User: A leucine at the end of a target helix touches all three binding loops of a nanobody. The target is an acyl-CoA thioesterase from Alphaproteobacteria.

Target sequence: MTLHRLEHVVSFGDCDPAGIVFYPNYYAWMDATFHGYLRTSGPGHAALCRDLGARGVGLMETGMRYRAPASDGDRIEITLDAIDWAEKSLRASFTARVGARLIFEGFETRGLFVADAEGRLRAAPVAALRALLG

Starting nanobody: QVQLVESGGGLVQAGDSLRLSCAASGLTFITWEMGWFRQAPGREREFVASINPFGIPKYGTDSVKGRFAISRDNAKNTMYLQMNSLKPEDTAVYYCAARKPKENTWDNAYWGQGTQVTVSS

Co-folded model of the target and the binder:
């Protein structure tokens, strides 16, 4: 079941000299999809952090497997397909398509970062974040 | 309706231990900061300890550090205060409180009715 989606029409400026999407733009769009989910299922990143007393829902690991290129004029759809919740992290899984053509499969592993009693950042249990995204 | 119900108070001897419980209902417990306050006769209500949604505690005065331990059980919607090496000056009504972590004060917190702890010498 799709948790969130972002659609973007690829422009000339999104592409490299070979005429295909410059790969960091895929990461920007994948990240925007995650934050879009936070805005539709909750009050968005900043408000979630204030509500929890947290510093951030920060990235610990990310990656992408490229299946086919996207080019100027393509309507790319990025979907957040699932979140796998562990005790102190979440793993968000993404797919990108132009029509039936698979462009990439990607992921973000994130923690909920809080200051401990000494002011040091640490990953905290994510159950409270999950509860606010209900 | 938010409700906080304290239990576990009573009369004990100096040096004894007690564990207070606060059962919470009507809120999504795991997202709330929970706290213990106490009020002795002739004194203002004072902060004893709090525990945020992530299990990180704060303690009030040095006199309670090392003797008291706050904890929470999110599965049971319950907060605890383990009080060890009790002294007569710990005699007070102990109140459970709950607030959203974004609040900077406890002025808008929800409060329980309190449980009496009496420590005889």
């Amino acid at each position: 079941m799709t948790l969130h989606r972002l659609e973007h029409v690829v422009s000339f400026g999104d592409c490299d000299p070979a005429g295909i999407v410059f790969y960091p733009n895929y990461y920007a769009w994948m990240d925007a999809t995650f934050h879009g989910y936070l805005r539709t299922s909750g009050p968005g990143h900043a408000a979630l952090c204030r509500d929890l007393g947290a510093r951030g829902v920060g990235l610990m690991e990310t990656g992408m497997r490229y299946r086919a290129p996207a080019s100027d004029g393509d309507r790319i759809e990025i979907t957040l397909d699932a979140i796998d919740w562990a005790e102190k992290s979440l793993r968000a899984s993404f797919t990108a398509r132009v029509g039936a053509r698979l462009i990439f499969e990607g992921f973000e592993t994130r923690g909920l970062f809080v200051a401990d009693a000494e002011g040091r950042l640490r990953a905290a249990p994510v159950a409270a974040l999950r509860a606010l995204l209900g | 309706q938010v409700q906080l119900v304290e239990s576990g108070g009573g009369l004990v001897q100096a040096g004894d231990s007690l564990r207070l419980s606060c059962a919470a209902s009507g809120l999504t417990f795991i997202t709330w900061e929970m706290g213990w306050f106490r009020q002795a006769p002739g004194r203002e209500r004072e902060f004893v300890a709090s525990i945020n949604p992530f299990g990180i505690p704060k303690y009030g005065t040095d006199s309670v550090k090392g003797r008291f331990a706050i904890s929470r059980d999110n599965a049971k919607n319950t907060m605890y205060l383990q009080m060890n090496s009790l002294k007569p000056e710990d005699t007070a009504v102990y109140y459970c409180a709950a607030r959203k972590p974004k609040e900077n004060t406890w002025d808008n917190a929800y409060w329980g009715q309190g449980t009496q702890v009496t420590v005889s010498s």

How do they meet?

Reply: Every complex here is a computed model, and every binding outcome is a prediction rather than a measurement. Numbering is sequential along each chain, with no antibody scheme.

That leucine is the target's Leu52. The binder's CDR1 loop lays Ile30 and Thr31 against the target helix spanning Ala127 to Leu132. CDR2 brings Phe54 and Ile56 to the target strand around Val114, and CDR3 sets Pro101 and Lys102 beside target Asp51.

User: Binder Pro53 only grazes target Leu52. Does Pro53→Leu leave affinity intact?

Reply: No, predicted affinity drops. Leucine rests against Leu52, but binder Ile56 loses target Asp116 and binder Pro101 loses Leu52. Proline's small, rigid ring may help the loops sit properly.

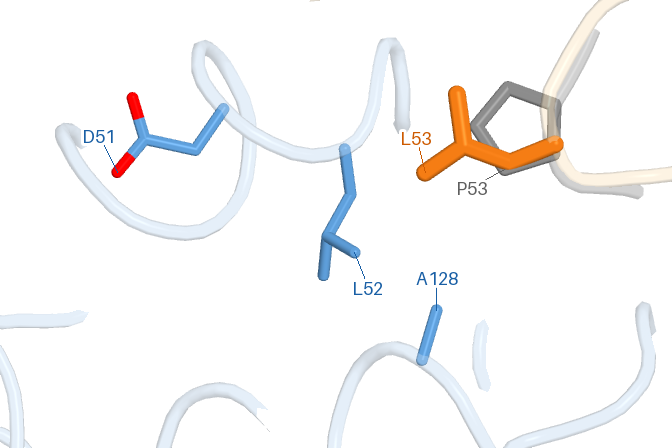
Pro53→Leu near target Asp51, Leu52 and Ala128, with the old side chain gray, the new one orange and target residues blue. Throughout, dashed lines are the polar contacts of just the one model drawn; the text follows the consensus of the predictions, so the two can differ.

User: Binder Phe54 nestles among target Leu52, Leu112, Val114 and Ala124. Is Phe54→Tyr a favourable replacement?

Reply: No, it is predicted to be unfavourable here, so the starting design stays. The variant has no reliable modelled placement, leaving no contacts to explain why.

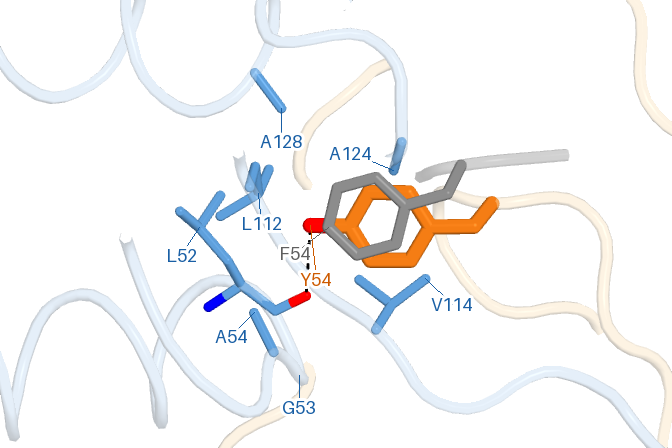
Phe54→Tyr among target Leu52, Leu112, Val114 and Ala124.

User: Binder Ile56 touches target Asp116 and Ala117. Does Ile56→Met improve recognition?

Reply: Yes, predicted recognition improves, making this the best design so far. Methionine keeps Asp116 and trades Ala117 for target Val114. Its longer, flexible chain probably reaches that hydrophobic spot on the strand more easily.

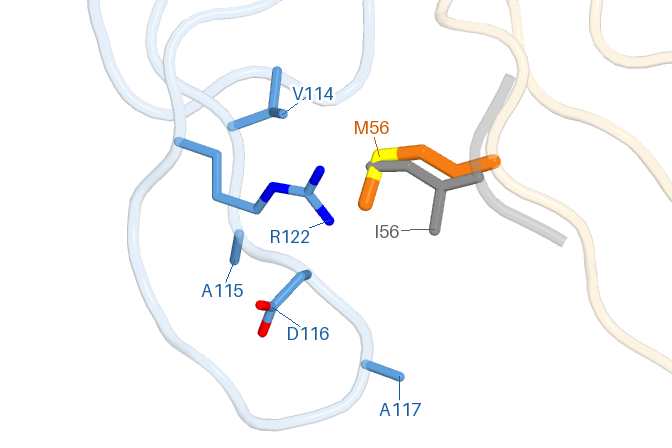
Ile56→Met beside target Val114, Asp116 and Ala117.

User: Binder Ile30 rests on target Ala127 and Ala128, while binder Lys100 has no lasting contact. Does the Ile30→Val + Lys100→Arg design hold on more tightly?

Reply: Seemingly yes, by prediction, and both replacements carry forward. Valine covers the same alanines, and arginine finds no steady partner either. A smaller side chain apparently suffices on this flat patch, but the contacts neither explain the gain nor show which replacement supplies it.

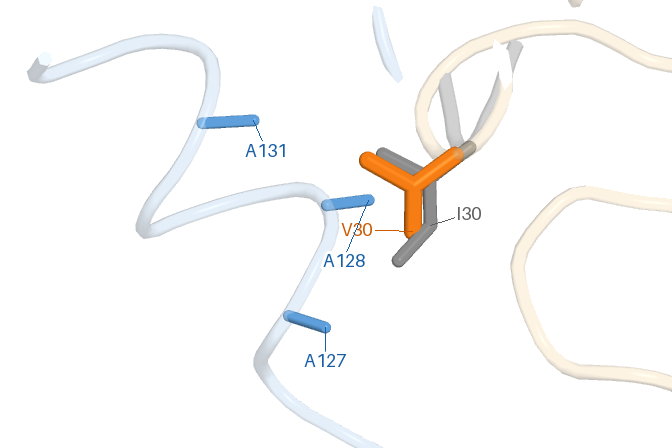
Ile30→Val against target Ala127, Ala128 and Ala131.

User: Binder Phe54 sits in its hydrophobic pocket, Pro57 has no regular partner, and Pro101 touches target Asp51 and Leu52. What happens with Phe54→Tyr + Pro57→Thr + Pro101→Met?

Reply: Predicted binding improves, and this becomes the best design so far. Tyrosine hydrogen-bonds to the target's Leu52 backbone and contacts Leu112, Val114, Ala124 and Pro125. Methionine leans on Leu52, threonine stays free of the target, and binder Lys102 loses its packing against Asp51 but keeps their salt bridge.

Tyrosine fares worse in the starting design, so the other replacements, new or earlier, may help position it. No single one can take the credit here.

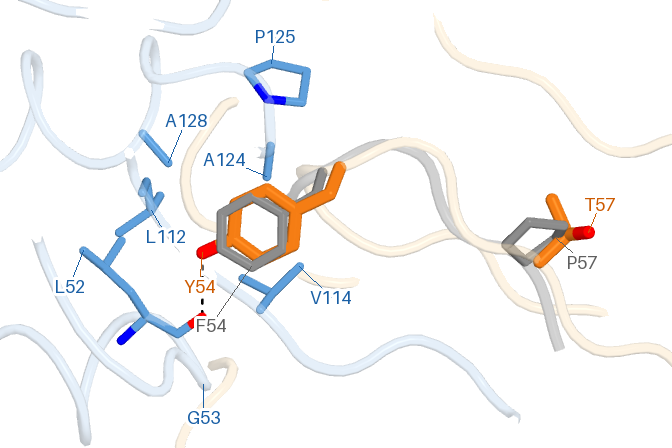
Phe54→Tyr + Pro57→Thr, with target Leu52, Leu112, Val114, Ala124 and Pro125.

User: Binder Thr31 touches target Ala128 and Leu132, binder Lys102 pairs with target Asp51, and binder Asn108 has no steady contact. Is Thr31→Ile + Lys102→Ser + Asn108→Tyr a stronger or weaker candidate?

Reply: Weaker, the prediction suggests. Isoleucine keeps threonine's partners, neither serine nor tyrosine engages the target, and binder Met56 loses target Val114. The missing salt bridge is a plausible cost, though it is not isolated.

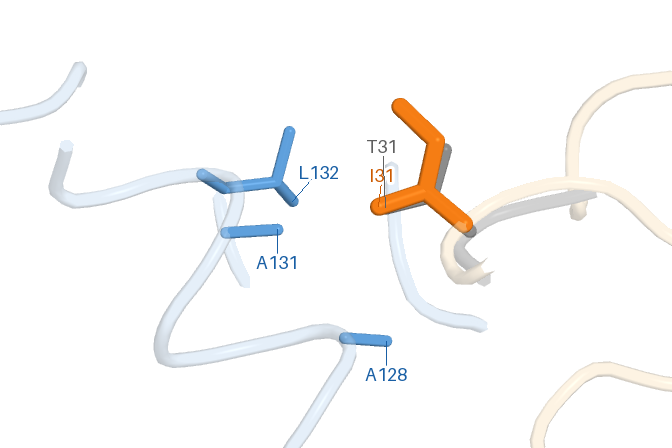
Thr31→Ile beside target Ala128, Ala131 and Leu132.

User: Does Asn108→Tyr alone, at that noncontacting binder position, leave affinity intact?

Reply: No, predicted affinity drops sharply. Tyrosine has no stable partner, while binder Lys102 regains packing against target Asp51 and binder Met56 loses target Asp116. An indirect change in loop shape is possible. The loss exceeds that of the preceding triple replacement, suggesting that effects do not simply add.

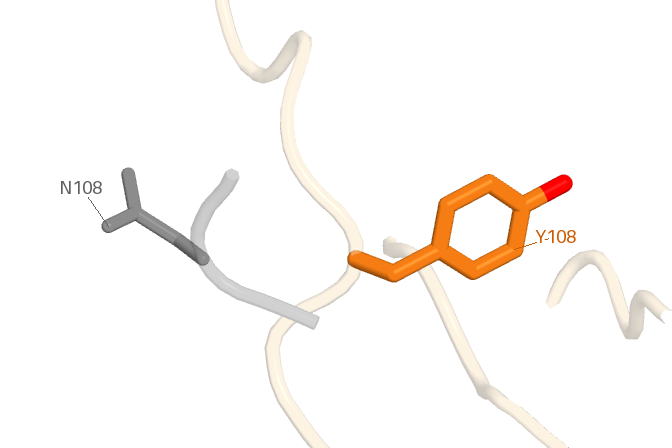
Asn108→Tyr, with the old binder laid onto the new pose and no target residue close enough to draw.

User: Binder Tyr54 hydrogen-bonds to target Leu52, binder Met101 leans on that leucine, and binder Glu103 has no lasting contact. Is Tyr54→Phe + Met101→Pro + Glu103→Leu favourable?

Reply: No, it is predicted to be strongly unfavourable. Phenylalanine stays in the pocket without the hydrogen bond or target Pro125, proline only skims target Asp51, Leu52 and Gly53, and the new leucine finds no partner. Binder Met56 also loses target Val114. Loosening both loops around Leu52 may account for the decline.

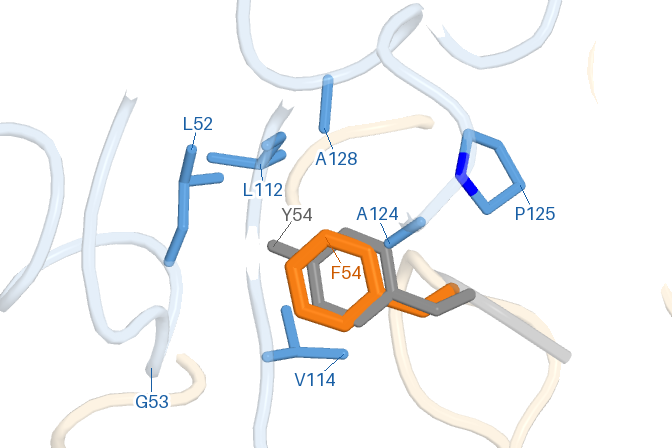
Tyr54→Phe among target Leu52, Leu112, Val114 and Pro125.

User: Binder Met56 lies on target Val114 and Asp116, binder Arg100 has no steady partner, and binder Met101 meets target Leu52. Does Met56→Ile + Arg100→Lys + Met101→Pro improve recognition?

Reply: No, predicted recognition worsens greatly. Proline still meets Leu52, but isoleucine merely brushes the strand, and binder Tyr54 loses target Pro125. Shorter reach at position 56 likely contributes, though the three effects cannot be separated.

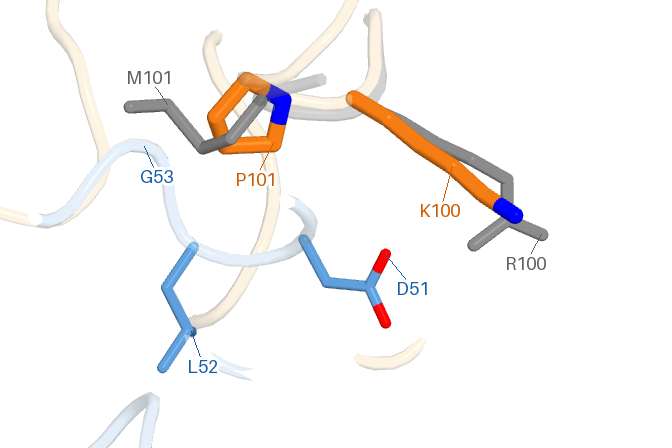
Met101→Pro + Arg100→Lys, with target Asp51, Leu52 and Gly53.

User: Binder Pro53 now grazes target Ala128, and binder Met101 rests on target Leu52. Does the Pro53→Phe + Met101→Phe design hold on more tightly?

Reply: Seemingly not; its modelled grip loosens greatly. Binder Phe53 contacts Leu52 and Ala128, while Phe101 shifts to target Gly53. The Asp51 salt bridge disappears, and binder Met56 loses target Asp116. The bulky rings may push neighbouring residues away from their partners.

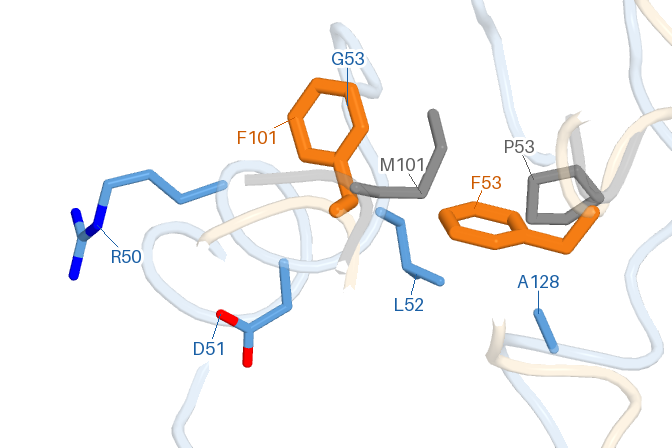
Pro53→Phe + Met101→Phe near target Asp51, Leu52, Gly53 and Ala128.

User: Binder Tyr54 bonds to the target's Leu52 backbone, and binder Met56 covers target Val114 and Asp116. What happens with Tyr54→Phe + Met56→Ile?

Reply: Predicted binding gets much weaker. Phenylalanine occupies the pocket without the hydrogen bond, isoleucine has no dependable contact, and binder Lys102 loses its salt bridge. Changes in CDR2 seem able to unsettle CDR3 too.

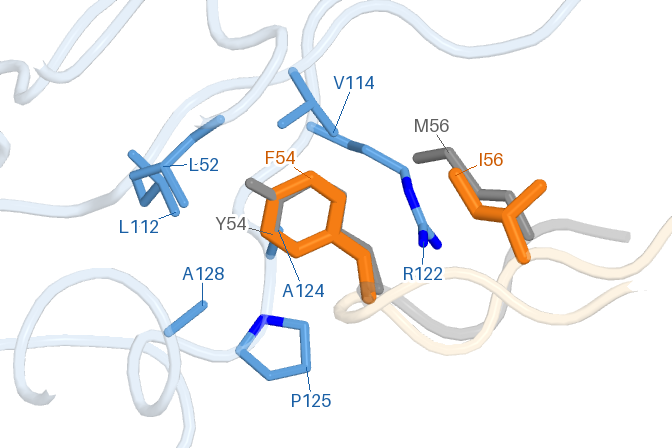
Tyr54→Phe + Met56→Ile beside target Leu52, Val114, Ala124 and Pro125.

User: Binder Tyr54 also touches target Leu112, Val114, Ala124 and Pro125. Is Tyr54→Phe alone a stronger or weaker candidate?

Reply: Weaker, according to the prediction. The ring still meets target Leu52, Leu112, Val114 and Ala124, but the hydrogen bond and Pro125 contact are gone. This isolates the hydroxyl as useful in the best design so far, probably because it fastens the ring to the target's backbone.

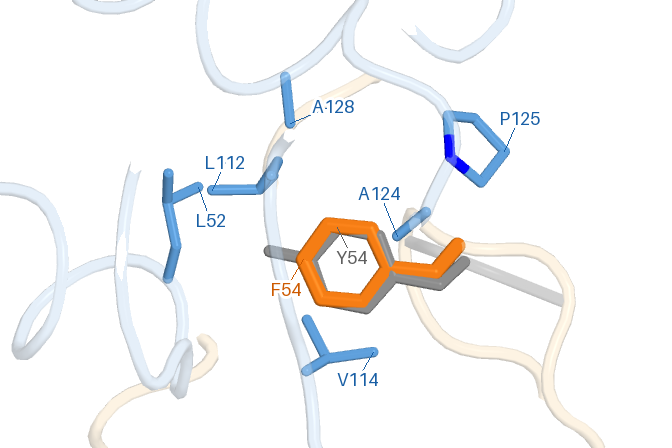
Tyr54→Phe with target Leu52, Leu112, Val114, Ala124 and Pro125.

User: Binder Met56 spans target Val114 and Asp116. Does Met56→Asn leave affinity intact?

Reply: No, computed affinity falls. Asparagine keeps no steady hold on the target. It is probably too short and polar to cover the valine as methionine does.

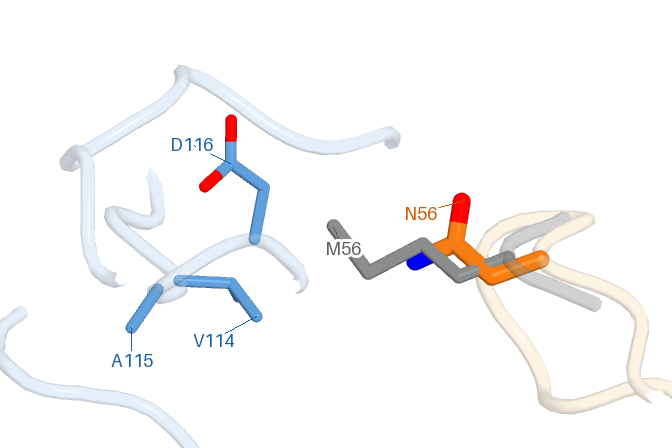
Met56→Asn beside target Val114, Ala115 and Asp116.

User: Binder Tyr54 and Met101 both engage target Leu52, by hydrogen bond and packing respectively. Is Tyr54→Leu + Met101→Ile favourable?

Reply: No, the prediction is very unfavourable. Leucine touches target Leu52, Leu112 and Ala124 but gives up Val114, Pro125 and the hydrogen bond. Isoleucine reaches target Asp51, Leu52 and Leu132. Meanwhile the salt bridge breaks, and binder Thr31 and Met56 lose target Ala128 and Asp116 respectively. An underfilled pocket and a shifted binder could outweigh the added contacts.

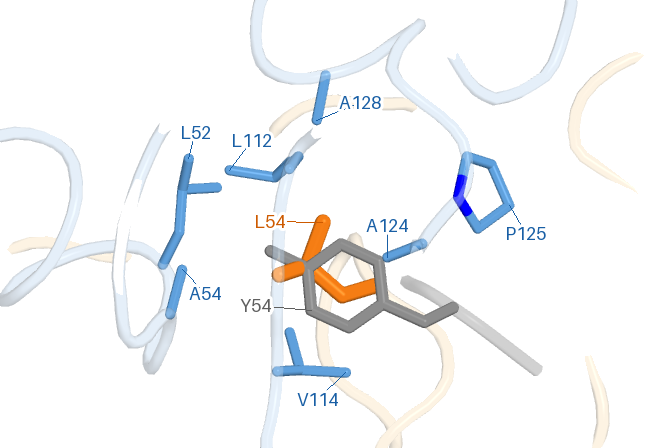
Tyr54→Leu among target Leu52, Leu112, Val114 and Ala124.

User: Binder Val30 rests on target Ala127 and Ala128, and binder Lys102 pairs with target Asp51. Does Val30→Met + Lys102→Gln improve recognition?

Reply: No, predicted recognition is far poorer. The new methionine adds target Ala131, glutamine lies against target Arg50, and binder Met101 gains target Gly53. Neutral glutamine cannot form the salt bridge, which may matter more than the extra packing, although bulk at position 30 could also hurt.

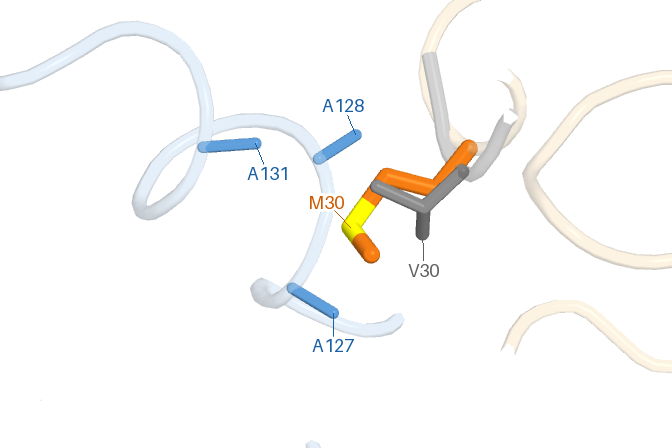
Val30→Met against target Ala127, Ala128 and Ala131.

User: Starting from those same alanine contacts and salt bridge, does the Val30→Gly + Lys102→Leu design hold on more tightly?

Reply: Seemingly not; its predicted grip is far looser. Its placement is too uncertain to read contacts from. Chemistry suggests that glycine gives up the helix packing while leucine removes the charge facing target Asp51.

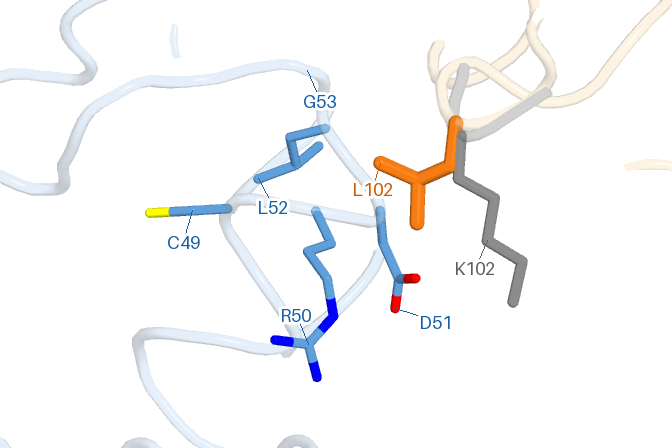
Lys102→Leu near target Arg50, Asp51 and Leu52, with the variant laid onto the earlier design's pose.

User: Binder Tyr54 fills its pocket and bonds to the target's Leu52 backbone. Is Tyr54→Trp a stronger or weaker candidate?

Reply: Much weaker, by prediction, and no trustworthy pose emerges. Tryptophan's double ring may be too large, and it cannot place a hydrogen-bonding group where tyrosine does.

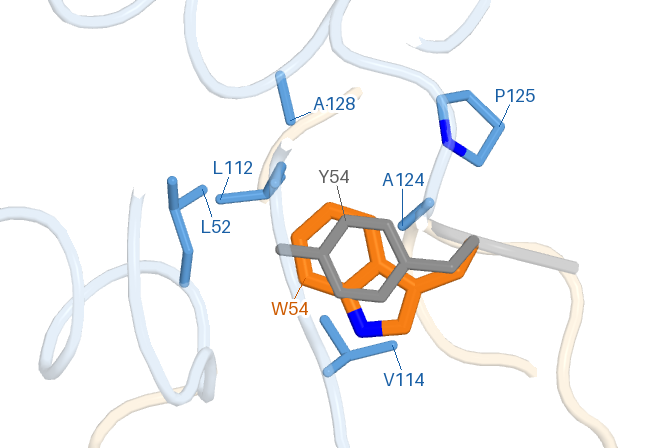
Tyr54→Trp among target Leu52, Leu112, Val114 and Pro125.

User: Which design is best overall?

Reply: The one carrying Ile30→Val + Phe54→Tyr + Ile56→Met + Pro57→Thr + Lys100→Arg + Pro101→Met. It is predicted to bind far better than the start, with moderate confidence in its modelled interface.

Final sequence: QVQLVESGGGLVQAGDSLRLSCAASGLTFVTWEMGWFRQAPGREREFVASINPYGMTKYGTDSVKGRFAISRDNAKNTMYLQMNSLKPEDTAVYYCAARRMKENTWDNAYWGQGTQVTVSS

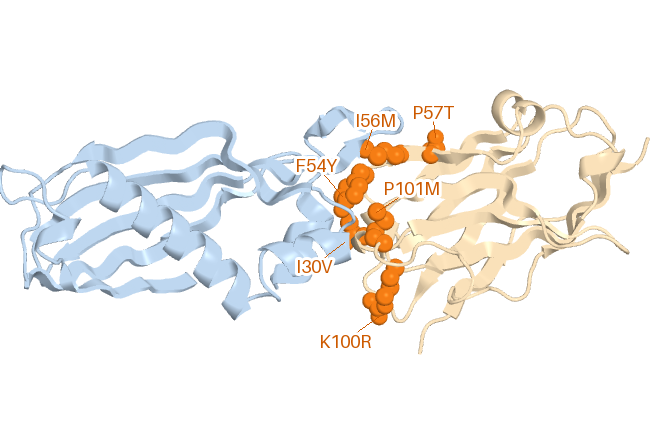
The whole final complex, with the target pale blue, the binder pale orange and side chains that differ from the start as orange spheres.

User: What does this target want from a binder?

Reply: The predictions favour fitted hydrophobic packing secured by polar anchors. At binder position 54, they prefer tyrosine, its ring against target Leu112, Val114, Ala124 and Pro125 and its hydroxyl at the Leu52 backbone. That preference holds with the final loops but not in the starting design. Position 56 does best with a long, flexible, nonpolar methionine reaching target Val114 and Asp116.

Binder Val30 and Thr31 supply compact side chains for the alanine-rich helix, Met101 covers target Leu52, and Lys102 offers a positive charge to target Asp51. These preferences are less certain, since those positions change only alongside others.

The predictions argue against bulk in place of binder Pro53, tryptophan or leucine at 54, shorter side chains at 56, a neutral residue at 102, and tyrosine at 108, even though it makes no steady target contact. They favour keeping all three loops seated together over gaining a local contact at the expense of others.